# Minibinder mutations against Mammaliicoccus thioredoxin

The target was thioredoxin from Mammaliicoccus, a small redox protein. Its site combined helix and loop surfaces, faced by helices 1 and 3 of a 78-residue minibinder. All structures and binding outcomes here were computed, not measured.

Target sequence: MKIIDSFDKLNEKIDAHAFTLIYVSSENCSVCKADHPIVQKMTEDYQIPAYEIVADQVPEAVGQLNLFTSPVVLLYYNQKEVHRQARIIDFDELQYRIEQITNL

Starting binder: GDLEARQIIEAFDRLFQQFDLGATAGKPEEERAARNALKELFDRVAAEYDRIVAEIKDPKLRREFKELFKLVKRLLAQ

On the target, the site included loop residues N28 and C29, a helical stretch from S30 to I38, and a neighboring patch around R87, I88, D90 and F91.

## Trial 1: L75V

Binder L75, in helix 3, rested against target S30. Carrying L75V, the binder was predicted to attach more firmly than the start, and the mutation was kept. Valine touched target S30 and V31, while binder Q78 gained contact with target A34. The shorter side chain may have let the helix end settle closer.

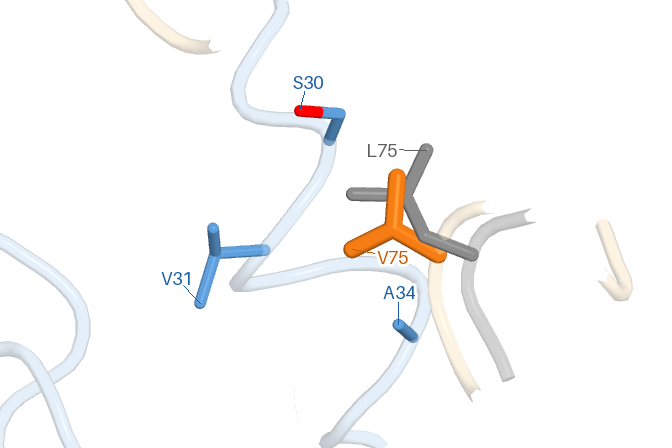
L75V near target S30, V31 and A34, with the old side chain gray, the new one orange and target residues blue. The close-ups each come from a single predicted structure, whose polar contacts are dashed; the description keeps to bonds found in a majority of the models.

## Trial 2: E67N

Binder E67, in helix 3, lay against the similarly charged target D90. Between the best design so far and E67N, the better predicted binder was the variant, which was carried forward. Asparagine stayed against D90 and hydrogen-bonded to it, probably replacing repulsion with attraction.

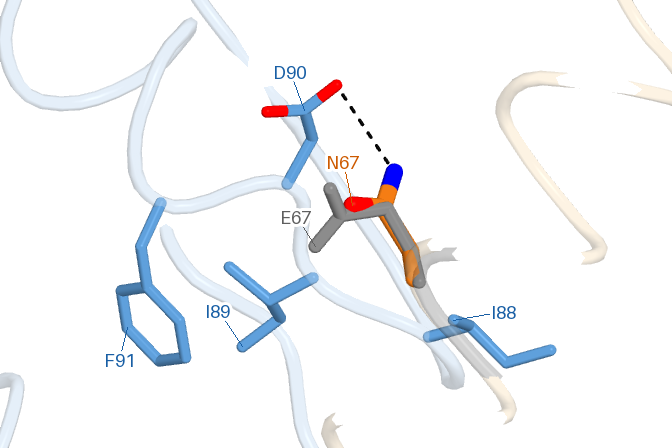
E67N beside target I88, I89, D90 and F91.

## Trial 3: N67Y

Tyrosine replaced binder N67, the hydrogen-bond partner of target D90. Set against the best design so far, its modelled binding was far inferior, so N67 stayed. Tyrosine hydrogen-bonded to target D90 and D92, but binder R74 lost contact with target F91. The bulky ring may have disturbed nearby packing.

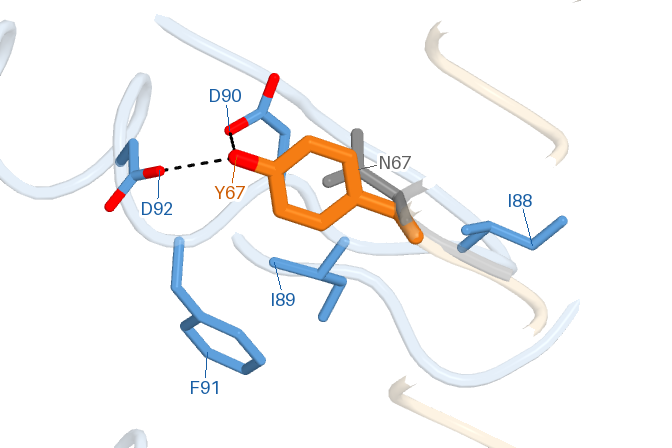
N67Y with target D90, F91 and D92.

## Trial 4: F16L

Binder F16, in helix 1, leaned on target V31. With F16L, the binder was expected to hold more firmly, and leucine was retained. It still touched V31, and binder L71 now reached target I88. A smaller hydrophobic side chain perhaps allowed a closer fit.

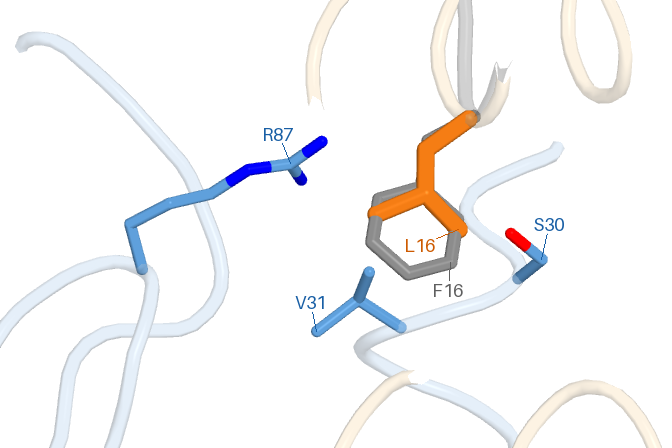
F16L alongside target S30, V31 and R87.

## Trial 5: D20L+T24Y

In helix 1, binder D20 touched target C29 and hydrogen-bonded to the backbone and side chain of S30, while binder T24 hydrogen-bonded to target N28. The prediction favored the best design so far over D20L+T24Y by a wide margin, and neither mutation was kept. No reliable bound arrangement emerged. Leucine cannot make aspartate's side-chain hydrogen bonds, but either mutation could have been responsible.

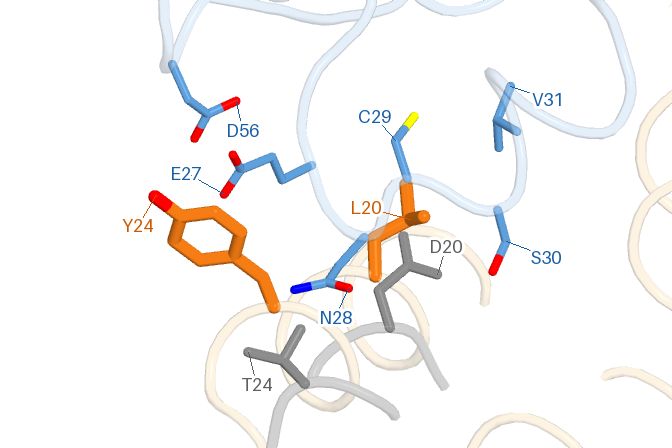
D20L+T24Y with target N28, C29, S30 and V31.

## Trial 6: R74H

Binder R74, in helix 3, formed a salt bridge with target D35 and lay against I38 and F91. Computed binding for R74H fell far below the best design so far, so arginine remained. Histidine only grazed target A34 and I38, while binder L71 lost target I88 and binder V75 lost target V31. It probably lacked both reach and charge.

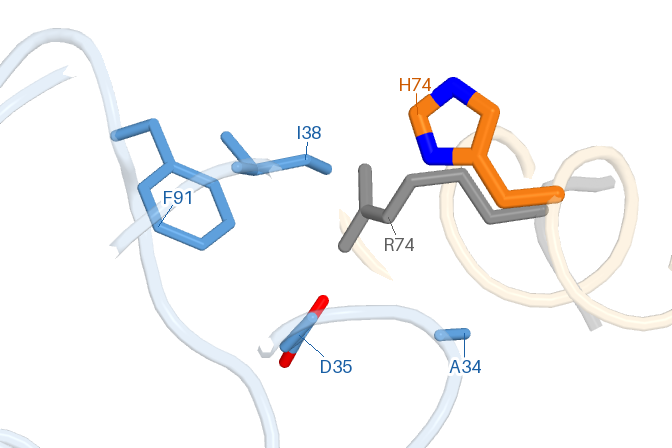
R74H near target A34, D35, I38 and F91.

## Trial 7: Q78Y

Binder Q78, in the terminal loop, touched target K33 and A34. Carrying Q78Y, the binder was predicted to attach about as firmly, and glutamine stayed. Tyrosine met the same residues, suggesting that a ring added little here.

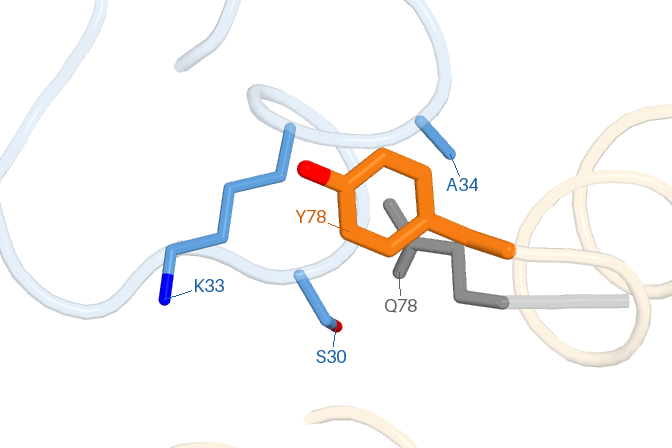
Q78Y beside target S30, K33 and A34.

## Trial 8: D20E

D20E lengthened the binder acid that hydrogen-bonded to target S30. Of the two designs, the best so far remained much the better predicted binder. Glutamate still bonded to S30, adding a hydrogen bond to the target V31 backbone and a salt bridge to target R87. However, binder D13 lost its bridge to R87, and binder T24 its bond to target N28. The extra length seemingly upset neighboring interactions.

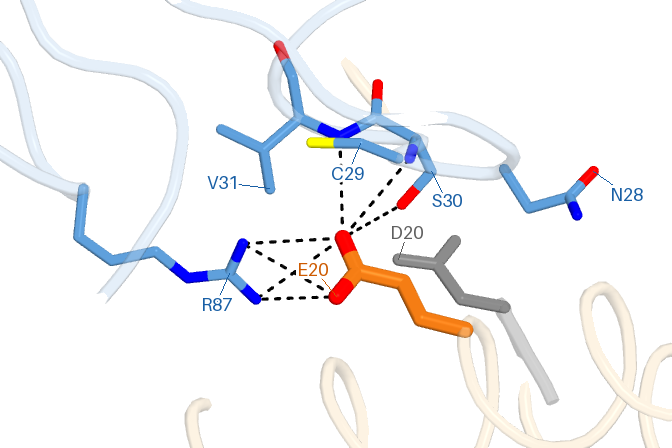
D20E among target N28, C29, S30, V31 and R87.

## Trial 9: R74L

Leucine replaced binder R74, which spanned target D35, I38 and F91. Compared with the best design so far, modelled binding was inferior, and R74L was dropped. Leucine merely brushed target A34 and I38, and binder L71 and V75 lost the same contacts as with histidine. Hydrophobicity apparently could not substitute for a long, charged side chain.

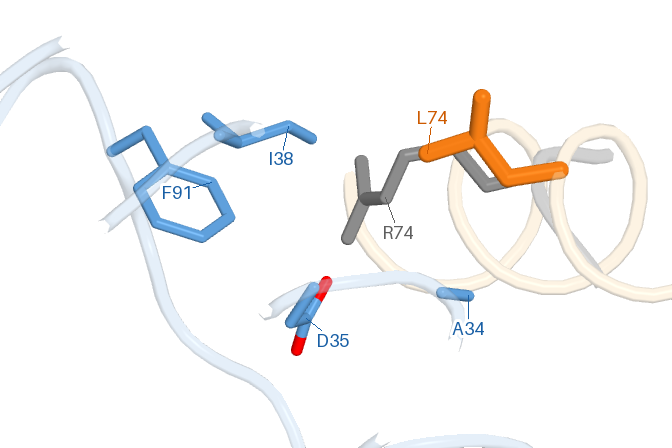
R74L with target A34, D35, I38 and F91.

## Trial 10: R74S

R74S shortened the binder side chain that bridged to target D35. The binder was expected to attach far less firmly, so R74 stayed. Serine scarcely reached target A34, the losses at binder L71 and V75 recurred, and binder T24 lost its bond to target N28. Serine likely supplied neither the charge pairing nor the packing.

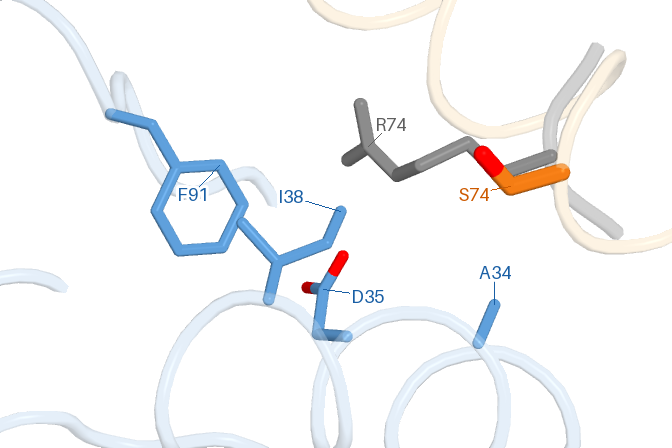
R74S alongside target A34, D35, I38 and F91.

## Trial 11: D20E+N67G

Binder D20 and N67 hydrogen-bonded to target S30 and D90, respectively. Between D20E+N67G and the best design so far, the latter remained the better computed binder by far. Glutamate bonded to target S30 and bridged to R87, while glycine only skimmed target I88. Binder D13, L16 and T24 lost interactions with target R87, V31 and N28, respectively. D20E alone had already fared badly, leaving glycine's share unclear.

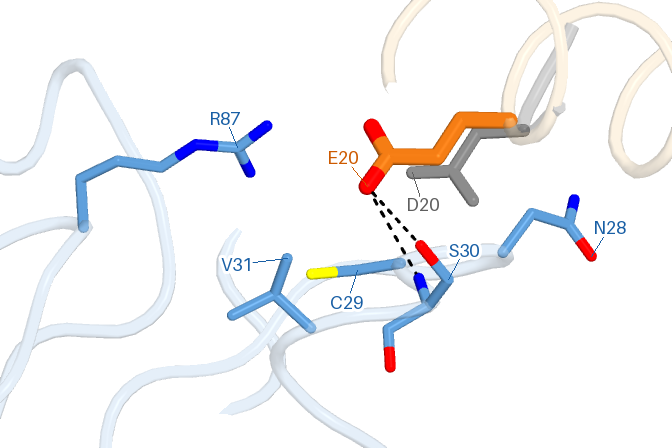
D20E near target N28, C29, S30, V31 and R87.

## Trial 12: L16I

Binder L16 sat against target V31. Set against the best design so far, L16I was essentially indistinguishable in predicted binding, and leucine stayed. Isoleucine preserved the contact, suggesting that either medium-sized hydrophobic residue fitted.

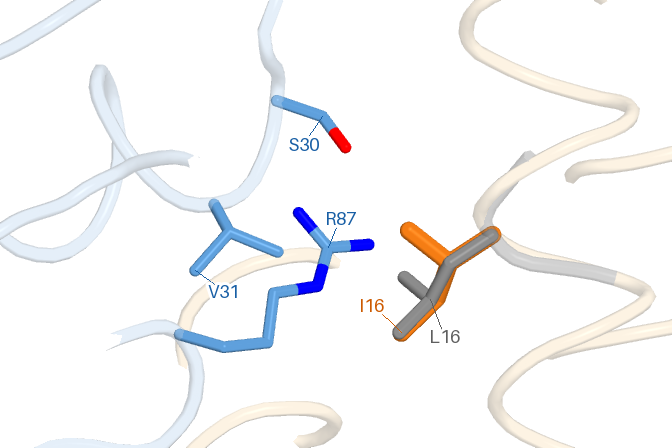
L16I beside target S30, V31 and R87.

## Trial 13: Q78D

Aspartate replaced binder Q78, which rested on target K33 and A34. The binder was predicted to hold less firmly, and Q78D was discarded. Aspartate hardly touched either residue and formed no salt bridge with the lysine, perhaps because it was too short.

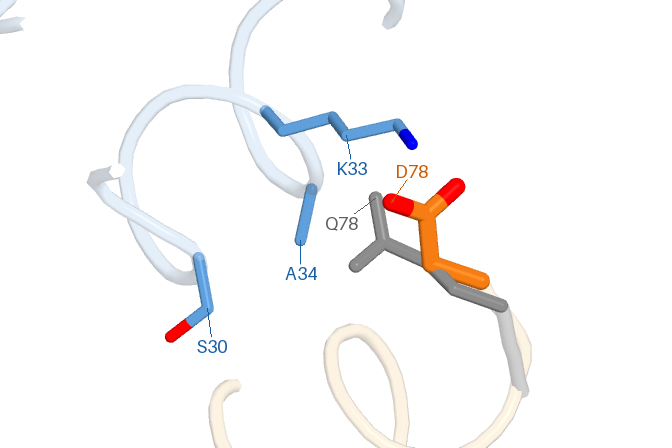
Q78D with target S30, K33 and A34.

## Trial 14: L16Q

L16Q put a polar group where binder L16 met target V31. The better modelled binder was the best design so far, so leucine remained. Glutamine still touched V31 and added a hydrogen bond to target S30, which may not have repaid the cost of burying an amide against a nonpolar surface.

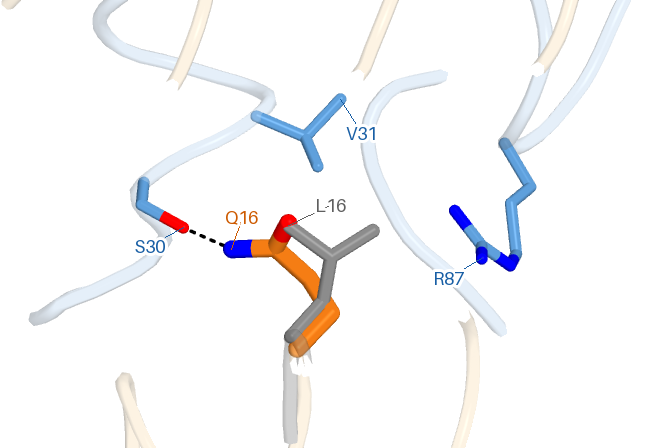
L16Q near target S30, V31 and R87.

## Trial 15: Q17N+F19V

In helix 1, binder Q17 had no consistent target partner, and binder F19 lay on target S30. Against the best design so far, Q17N+F19V showed superior predicted binding, and both mutations were kept. N17 hydrogen-bonded to target R87, V19 only brushed S30, and binder A23 gained contact with target N28. The binder's D13 salt bridge and T24 hydrogen bond disappeared. Helix 1 may have shifted favorably, but neither mutation was tested alone.

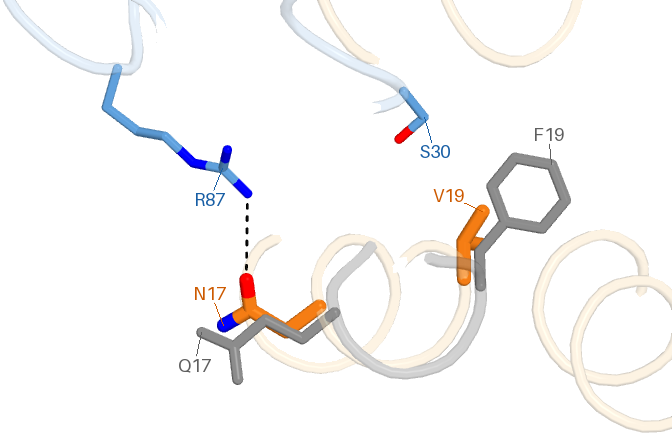
Q17N+F19V alongside target S30 and R87.

## Trial 16: D20K

D20K reversed the charge of binder D20, which touched target C29 and hydrogen-bonded to S30. Carrying it, the binder was expected to attach much less firmly, so aspartate stayed. Lysine made only glancing contact with target S26, N28 and S70. Binder D13 regained target R87, but binder L16, N17 and A23 lost their contacts. Lysine cannot accept aspartate's hydrogen bonds, which probably unseated helix 1.

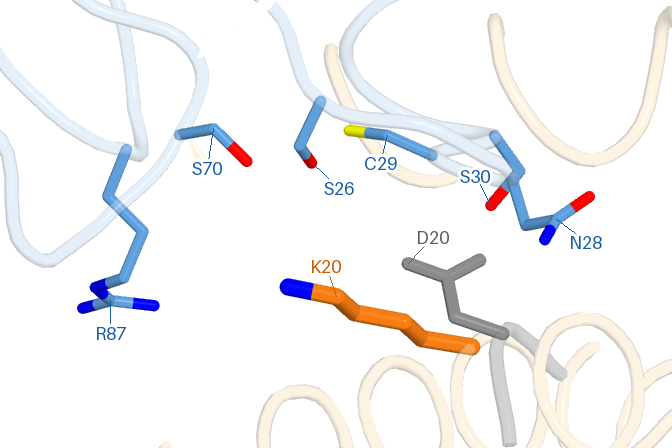
D20K among target S26, N28, C29, S30, S70 and R87.

## Trial 17: L71Y

Binder L71, in helix 3, nestled against target V31 and I88. Between L71Y and the best design so far, the prediction strongly favored the latter, and leucine remained. The variant could not be placed reliably on the target, so crowding by the larger ring is only a guess.

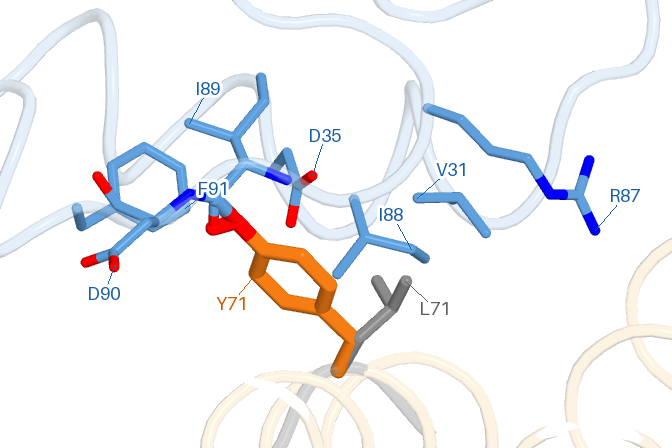
L71Y with target V31, D35, I88 and F91.

## The final design

The overall best carried F16L+Q17N+F19V+E67N+L75V, and its predicted binding was far better than that of the start.

Final binder: GDLEARQIIEAFDRLLNQVDLGATAGKPEEERAARNALKELFDRVAAEYDRIVAEIKDPKLRREFKNLFKLVKRVLAQ

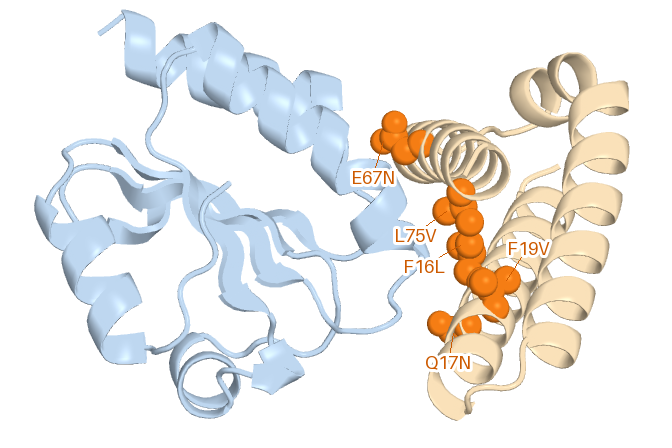
The final complex, with the target pale blue, the binder pale orange and side chains differing from the start as orange spheres.

## What this target wants from a binder

The predictions favor aspartate at binder position 20, hydrogen-bonding to target S30, and arginine at 74, pairing with target D35 while lying against I38 and F91. Every replacement tried at either position fared worse, even the conservative D20E.

Around target V31 and I88, they favor modest aliphatic side chains on the binder: leucine or isoleucine at 16, leucine at 71 and valine at 75. Target D90 suits a small neutral hydrogen-bond donor, binder N67. Binder N17, facing target R87, is supported only together with V19. Binder R63 bridged to target D90 and binder L68 touched target I88, but neither was varied.

On the binder, the predictions argue against aromatic rings at 16, 67 and 71, acids at 67 and 78, and glutamine at 16. They also caution against chasing extra hydrogen bonds at the expense of existing contacts.